Swapping side chains on an antibody Fv against a bacterial transcriptional repressor

The target is a bacterial transcriptional repressor: MAATSAHRVSTGERINADAKPGRLQKALENRRVRLTRQRRAILQVMDSAERHLDAGAILDRAQKIDSRVHRVTVYRTIDLLKRYGLIDELDLLHLRGDQHYYESHGPRDHIHVACLRCGKVREFESSLFEQMKAQIERDCNLKITVTRTEIGGYCESCRK

The starting Fv, numbered sequentially along each chain: VH: EVQLVESGPSLVKPSQTLSLTCSVTGDSITRGNWNWIRKFPGNKLEFMGYINRFGFTYYKPSLKSRISITRDTSKNQYFLQLNSVTAEDTATYYCARSGVGYSSGGGELHYWGQGTSVTVSS VL: DIQMTQTTSSLSASLGDGITISCRASQDVKDRLNWYQQKPDGTVKLLIYYVVLLASGVPSRFSGSGSGTDYSLTISNLEQEDIATYFCQQDYRRPWTFGGGTKLEIK

A model of the two together, with the target as the first chain:
């Protein structure tokens, strides 16, 4: 019998019993990186839905999971993940300027769509983009090895 | 270990183009951001621009009309061209790598070349 | 552009002392604050990044602190090799900018 010394977080026990290790946590475990409770909280935040968080957002969300998370732990975790190539730091300065976002590497190309006023960023995927890349390879006689696609505009709440 | 070495002329005449090469060993220039920094007489440091792992560039706005940063991935080298130089461009020029791992962001400069002194005079 | 100010241009201290070098940003740089050491021969290396992270090979007698617009580098137990000029740099908003430097002399 596996000893389930599961702990509760809010009312408060979903973390251990229901938490599945995400991709980043598994990747670090496979590299035999020791994971403290605080680092696990940070990785849980980073492995959940949004792929482009800044360090402040990561800290705030991780502190809701474990209030002992400190900024130095967040920065060390980000630094470690960048060194292993598990995340990328996005520099969307030409669309919004100045925020540093962290995104895990994925297997598919995607398009970053940003509001030029509020700075919210979302990912967009389309088979039409893949078709356009195939056409470029045919018509320009080259193999695409890198793409970076950013689209800026104004979201509904920021339009005038 | 990542190493960077600057090379190029030590003297350039006003109105000419300054051209410098950074030769990189120990990692591929297809990773991280590759920067040019200069230090003026009087010890002021200025970030000039970078070329990122994808080959896209960013230039300091005050230099944008005169600067070009390019690369040759087959030689693992990247280059600075600064057009229309004046005596105010006299400086020590450094190449430097920012960021860690495979990241395309971050401006903390983890690896620096030794620097090369360039004088602009007639 | 974000202006970085190091109001102290030079410091003199004795071996074994501690010193603190200050850096002020013209706006909040969100902990994107780095410190560099330039030796007299002109070589430059990163000491600290993200305010608080030591770069590889940097002794633990170097430390960083601060937030918002006000940041500090502390060097304890000064050694002869610490004779250098120290620069802060922000990498929050491009173009990245440096402070004017603080020269440390050891008597």
């Amino acid at each position: 019998m596996a000893a389930t010394s599961a702990h509760r977080v809010s009312t408060g026990e979903r973390i251990n019993a229901d938490a599945k290790p995400g991709r980043l946590q598994k990747a670090l475990e496979n590299r035999r990186v020791r994971l403290t409770r605080q680092r696990r909280a940070i990785l849980q935040v980073m492995d959940s839905a949004e792929r482009h968080l800044d360090a402040g957002a990561i800290l705030d969300r991780a502190q809701k999971i474990d209030s002992r998370v400190h900024r130095v732990t967040v920065y060390r975790t980000i630094d470690l993940l960048k060194r292993y190539g598990l995340i990328d730091e996005l520099d969307l300065l030409h669309l919004r300027g100045d925020q540093h976002y962290y995104e895990s590497h994925g297997p598919r190309d995607h398009i970053h769509v940003a509001c030029l006023r509020c700075g919210k960023v979302r990912e967009f995927e389309s088979s039409l983009f893949e078709q356009m890349k195939a056409q470029i390879e045919r018509d320009c006689n080259l193999k695409i090895t890198v793409t970076r696609t950013e689209i800026g505009g104004y979201c509904e709440s920021c339009r005038k | 270990e990542v190493q960077l070495v600057e090379s190029g002329p030590s003297l350039v005449k006003p109105s000419q183009t300054l051209s410098l090469t950074c030769s990189v060993t120990g990692d591929s220039i297809t990773r991280g951001n590759w920067n040019w920094i200069r230090k003026f007489p009087g010890n002021k440091l200025e970030f000039m621009g970078y070329i990122n792992r994808f080959g896209f560039t960013y230039y300091k706005p005050s230099l944008k009309s005169r600067i070009s940063i390019t690369r040759d991935t087959s030689k693992n080298q990247y280059f600075l061209q600064l057009n229309s130089v004046t005596a105010e461009d006299t400086a020590t020029y450094y190449c430097a790598r920012s960021g860690v791992g495979y990241s395309s962001g971050g401006g903390e400069l983890h690896y620096w070349g030794q620097g090369t002194s360039v004088t602009v005079s007639s | 552009d974000i202006q970085m100010t190091q109001t102290t241009s030079s410091l003199s201290a004795s071996l074994g002392d501690g010193i603190t070098i200050s850096c002020r940003a013209s706006q909040d740089v969100k902990d994107r604050l780095n410190w560099y050491q330039q030796k007299p021969d002109g070589t430059v290396k990163l000491l600290i990044y993200y305010v608080v992270l030591l770069a590889s090979g940097v002794p633990s007698r170097f430390s960083g602190s601060g937030s918002g617009t006000d940041y500090s580098l502390t060097i304890s137990n000064l050694e002869q090799e610490d004779i250098a000029t120290y620069f802060c740099q922000q990498d929050y908003r491009r173009p990245w900018t440096f402070g004017g430097g603080t020269k440390l002399e050891i008597k």

Every structure and binding outcome here is predicted by computer, not measured.

1. Problem: What happens to predicted affinity when VL Tyr92 goes to Asn? Solution: It rises. In CDR-L3, the tyrosine rests against target Asp98 while its backbone hydrogen-bonds to target His100. Asparagine keeps the backbone bond and gives up the packing. The ring appears dispensable, though these contacts don't explain the gain. Asn92 joins the baseline, the best design so far.

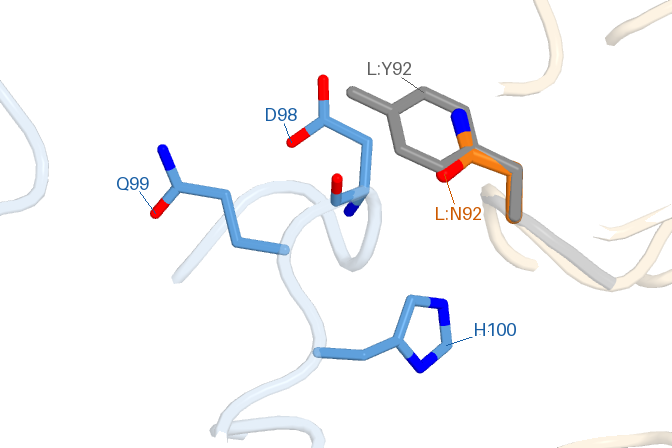
VL Tyr92 to Asn, with the old side chain gray, the new one orange, and target Asp98, Gln99 and His100 blue. Dashes in these pictures mark polar contacts in a single prediction; some don't hold up in repeat predictions, and the text doesn't count them.

2. Problem: Up, down or flat: predicted binding after VL Asp91 to Tyr, Asn92 to Gly and Arg93 to Leu? Solution: Far down. In the baseline, the first two residues bond to target His100 through their backbones, and the third lies against target Asp98. The variant has no reliable modelled position on the target. Added bulk and flexibility may reshape CDR-L3, but no single swap can be blamed. The baseline stays.

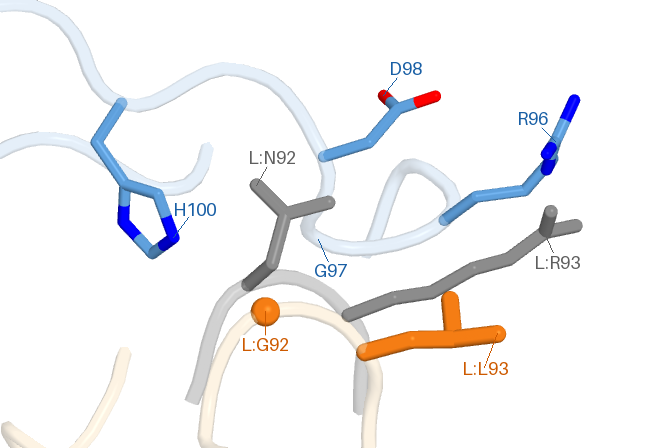
VL Asn92 to Gly and Arg93 to Leu, beside target Arg96, Gly97, Asp98 and His100.

3. Problem: Does VH Ser104 to Glu affect predicted binding? Solution: It doesn't appear to. This CDR-H3 serine hydrogen-bonds to target Asp88 through its own backbone, and also to the backbone of target Glu89. Glutamate instead forms a salt bridge with target Arg148. The trade seems roughly even, and the baseline keeps serine.

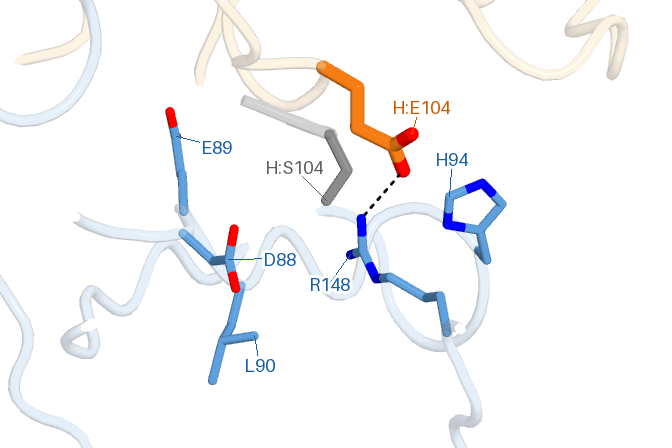
VH Ser104 to Glu, with target Asp88, Glu89 and Arg148.

4. Problem: How does predicted affinity respond to VL Tyr49 to Gln, Val52 to Phe and Arg93 to Thr? Solution: It falls sharply. Beforehand, framework Tyr49 packs against and hydrogen-bonds to target Asp79, Val52 in CDR-L2 meets target Val72, and Arg93 meets target Asp98. Afterwards, no dependable complex emerges. Removing one ring and adding another could spoil the fit against the target's helix, though the three effects can't be separated. None is kept.

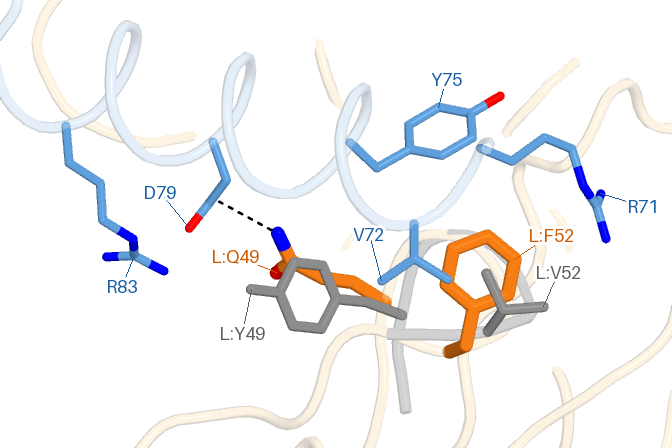
VL Val52 to Phe and Tyr49 to Gln, near target Val72, Tyr75, Asp79 and Arg83.

5. Problem: Is modelled binding up, down or flat after VL Tyr50 to Glu? Solution: Down, by a lot. This CDR-L2 tyrosine packs against target Tyr75, and with glutamate the Fv can't be placed with confidence. A flexible, charged side chain is probably a poor substitute for a ring against that aromatic neighbour. The baseline is unchanged.

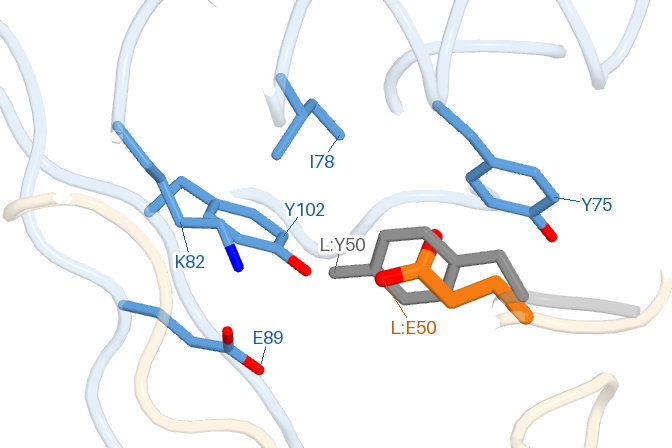
VL Tyr50 to Glu, overlaid on the earlier design's pose, with target Tyr75, Lys82, Glu89 and Tyr102.

6. Problem: Is VH Tyr50 to Phe expected to alter binding? Solution: Apparently not. The swap removes a hydroxyl from CDR-H2. Although the tyrosine hydrogen-bonds to target Asp91 in the starting model, it has no consistent target contact in the current baseline, and neither does phenylalanine. The hydroxyl seems to matter little, and the swap isn't adopted in this round.

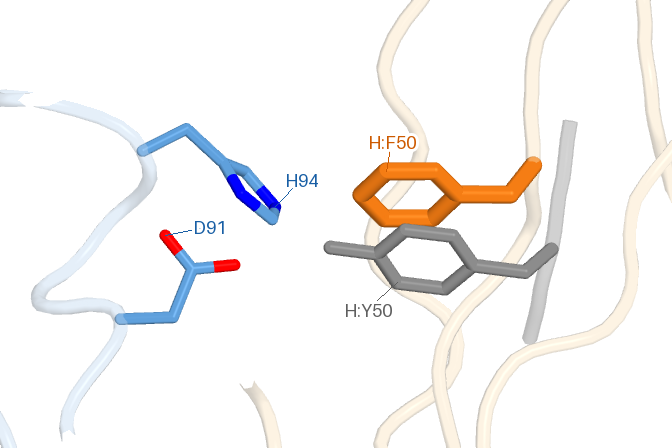
VH Tyr50 to Phe, with target Asp91 and His94.

7. Problem: What does VL Leu53 to Ile do to predicted affinity? Solution: It drops steeply. Leucine in CDR-L2 nestles against target Tyr75 and Arg76, whereas the isoleucine variant finds no convincing binding arrangement. The two side chains are equal in size and both hydrophobic, so shape is the likely issue: isoleucine branches nearer the backbone and may fit the helix poorly. Leucine stays.

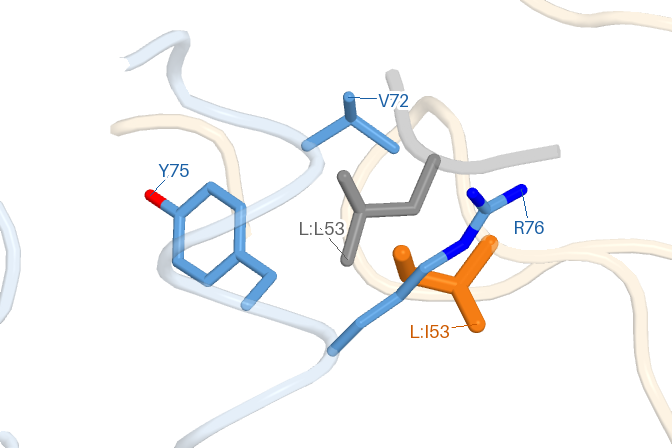
VL Leu53 to Ile, beside target Val72, Tyr75 and Arg76.

8. Problem: Up, down or flat: computed binding after VH Tyr50 to Phe, VH Ser104 to Glu and VL Arg94 to Phe? Solution: Up. VL Arg94 only grazes the target loop around Leu93. Now both new phenylalanines pack on that leucine, joined by VH Tyr58, which also meets target His94. VH Glu104 just brushes target Arg148, and VH Ser103 settles against target Lys82. Two salt bridges go (VH Arg53 with target Asp88, VH Glu108 with target Lys82), as does the backbone bond from VH Gly105 to target Glu89. Burying the leucine plausibly outweighs those losses. Each VH swap is neutral alone, but the VL swap isn't tested alone, so the gain may need the combination. All three enter the baseline.

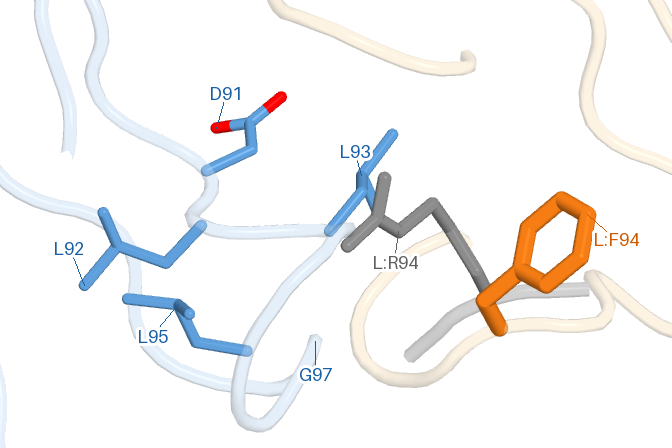
VL Arg94 to Phe, with target Asp91, Leu93, Leu95 and Gly97.

9. Problem: How does predicted affinity change with VH Val100 to Gly? Solution: It falls a long way. This CDR-H3 valine leans on target Lys82 and Arg83, whose long side chains offer nonpolar surface as well as charge. With glycine, the modelled complex becomes uncertain. Lost packing, a floppier loop or both could be responsible. The baseline keeps valine.

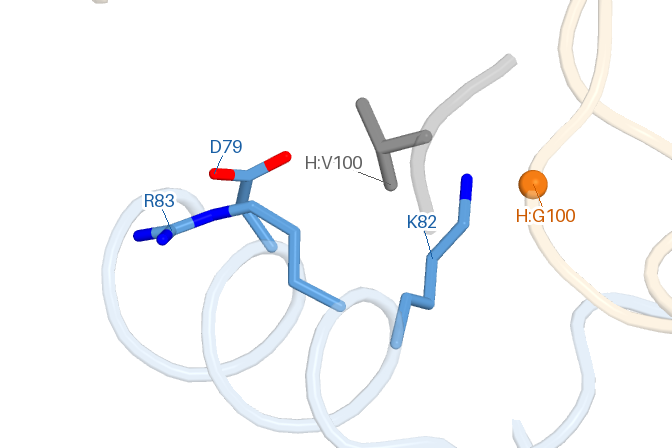
VH Val100 to Gly, near target Asp79, Lys82 and Arg83.

10. Problem: Does predicted binding go up, go down or stay flat with VL Asp91 to Glu and Phe94 to His? Solution: Flat. Either acid at VL 91 only skims target His100. Histidine trades the packing on target Leu93 for glancing contact with target Asp91 and Gly97, and VH Gly106 loses a backbone bond to target Asp91. The contacts don't explain why this costs so little, but VL Phe94 looks replaceable. Neither swap is kept.

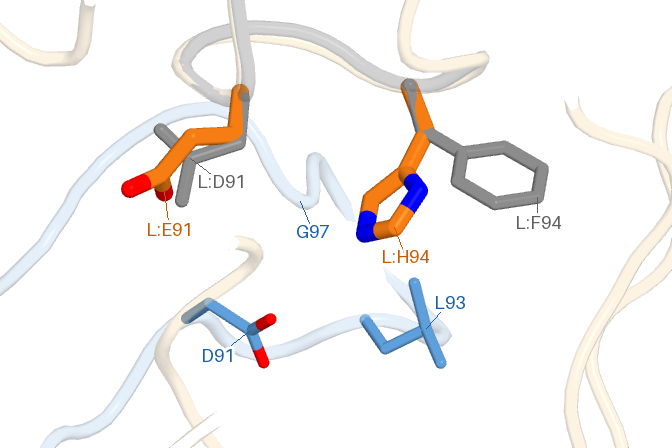
VL Phe94 to His and Asp91 to Glu, with target Asp91, Leu93 and Gly97.

11. Problem: Do VH Tyr102 to Asn and VL Tyr50 to His affect binding? Solution: They seem to: predicted binding improves. VH Tyr102 hardly reaches target Lys82 and Gly85, and asparagine makes no lasting contact. VL His50 keeps a ring against target Tyr75. Elsewhere, VH Gly105 regains its bond to target Glu89, and VH Arg53 bridges to target Asp88 again, despite nearing the positive target Arg148. VL Arg32 loses a hydrogen bond to target Tyr102. Smaller side chains may let the loops seat better, though neither swap can claim the gain alone. Both join the baseline.

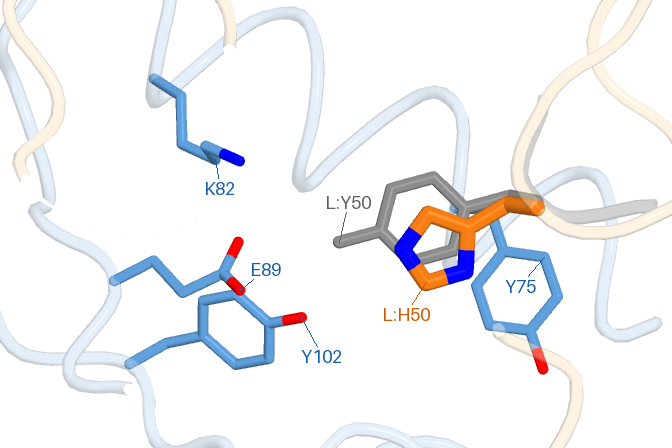
VL Tyr50 to His, beside target Tyr75, Lys82, Glu89 and Tyr102.

12. Problem: Where does predicted affinity go with VH Arg53 to Tyr, VL His50 to Lys and VL Arg93 to Gly? Solution: It plunges. The swaps remove, respectively, the charge paired with target Asp88, the ring on target Tyr75 and the side chain against target Asp98. There is no trustworthy new complex to inspect, and any of these losses could matter. The baseline holds.

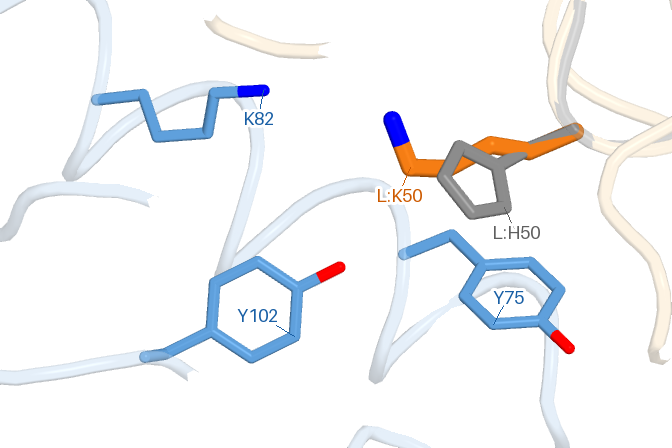
VL His50 to Lys, overlaid on the earlier design's pose, with target Tyr75, Lys82 and Tyr102.

13. Problem: Up, down or flat: expected binding after VH Phe54 to Tyr, VH His110 to Arg and VL Arg93 to Asp? Solution: Down. Either ring at VH 54 packs on target Val146. VH His110 only brushes target Arg83, while arginine gains a salt bridge to target Asp79 but sits near that positive Arg83. VL Asp93 replaces packing on target Asp98 with a negative charge beside it. VL Arg32 gains a hydrogen bond to target His100, but VH Arg53 parts from target Asp88 and Arg148, and VL Tyr49 loses its bond to target Arg83. Repulsion and lost bonds may together outweigh the gains. All three swaps are dropped.

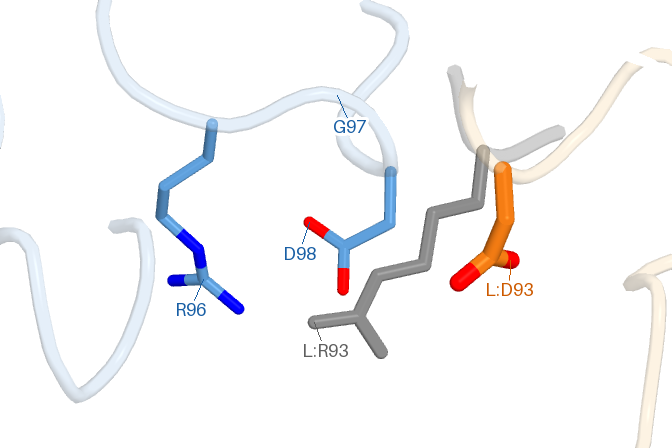
VL Arg93 to Asp, with target Arg96, Gly97 and Asp98.

14. Problem: Do VH Phe50 to Arg, VH Gly101 to Leu and VL Leu53 to Asp change how the Fv binds? Solution: They seem to: predicted binding weakens greatly. Charges replace the nonpolar side chains resting on target Leu93 and on target Tyr75 and Arg76. Leucine adds bulk where glycine skims target Lys82 and Arg83. Burying charge is costly and crowding is possible, but the variant's placement is too uncertain to show a cause. The baseline stands.

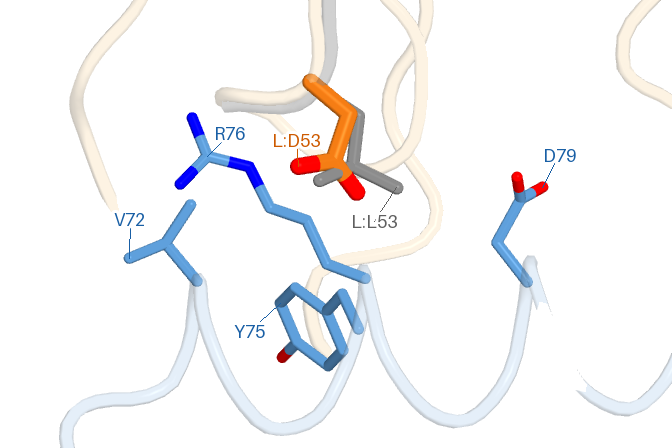
VL Leu53 to Asp, overlaid on the earlier design's pose, with target Val72, Tyr75, Arg76 and Asp79.

The best design overall comes from round 11 and is predicted to bind far better than the start. It carries VH Tyr50 to Phe, Tyr102 to Asn and Ser104 to Glu, plus VL Tyr50 to His, Tyr92 to Asn and Arg94 to Phe.

Its sequence: VH: EVQLVESGPSLVKPSQTLSLTCSVTGDSITRGNWNWIRKFPGNKLEFMGFINRFGFTYYKPSLKSRISITRDTSKNQYFLQLNSVTAEDTATYYCARSGVGNSEGGGELHYWGQGTSVTVSS VL: DIQMTQTTSSLSASLGDGITISCRASQDVKDRLNWYQQKPDGTVKLLIYHVVLLASGVPSRFSGSGSGTDYSLTISNLEQEDIATYFCQQDNRFPWTFGGGTKLEIK

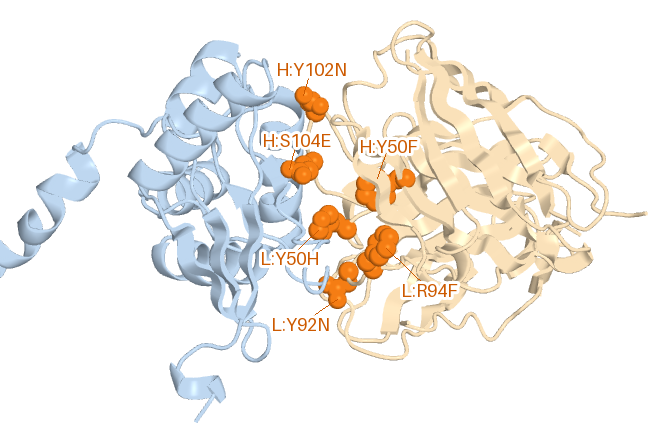
The whole final complex, with the target pale blue, the binder pale orange and side chains that differ from the start as orange spheres.

So what does this target want? Most clearly, the predictions favor closely fitted packing along its helix: a ring, Tyr or His, at VL 50 against target Tyr75, leucine at VL 53 against target Tyr75 and Arg76, and valine at VH 100 against target Lys82 and Arg83. One swap at any of these positions can be enough to undo the modelled complex.

With less certainty, they favor aromatic side chains at VH 50, VH 58 and VL 94 around target Leu93, although VL 94 seems to have some latitude. Asparagine beats tyrosine at VL 92, and in the final model it bonds to target His100 through both backbone and side chain. That model also pairs VH Arg53 with target Asp88, VL Asp31 with target Arg71 and VL Arg32 with target Glu89, while VH 103 to 106 hydrogen-bond along the target's strand.

The predictions argue against an acid at VL 50, isoleucine at VL 53 and glycine at VH 100. They also suggest keeping charges out of the nonpolar contacts and leaving VL Arg93 beside target Asp98, though that evidence comes from combined swaps.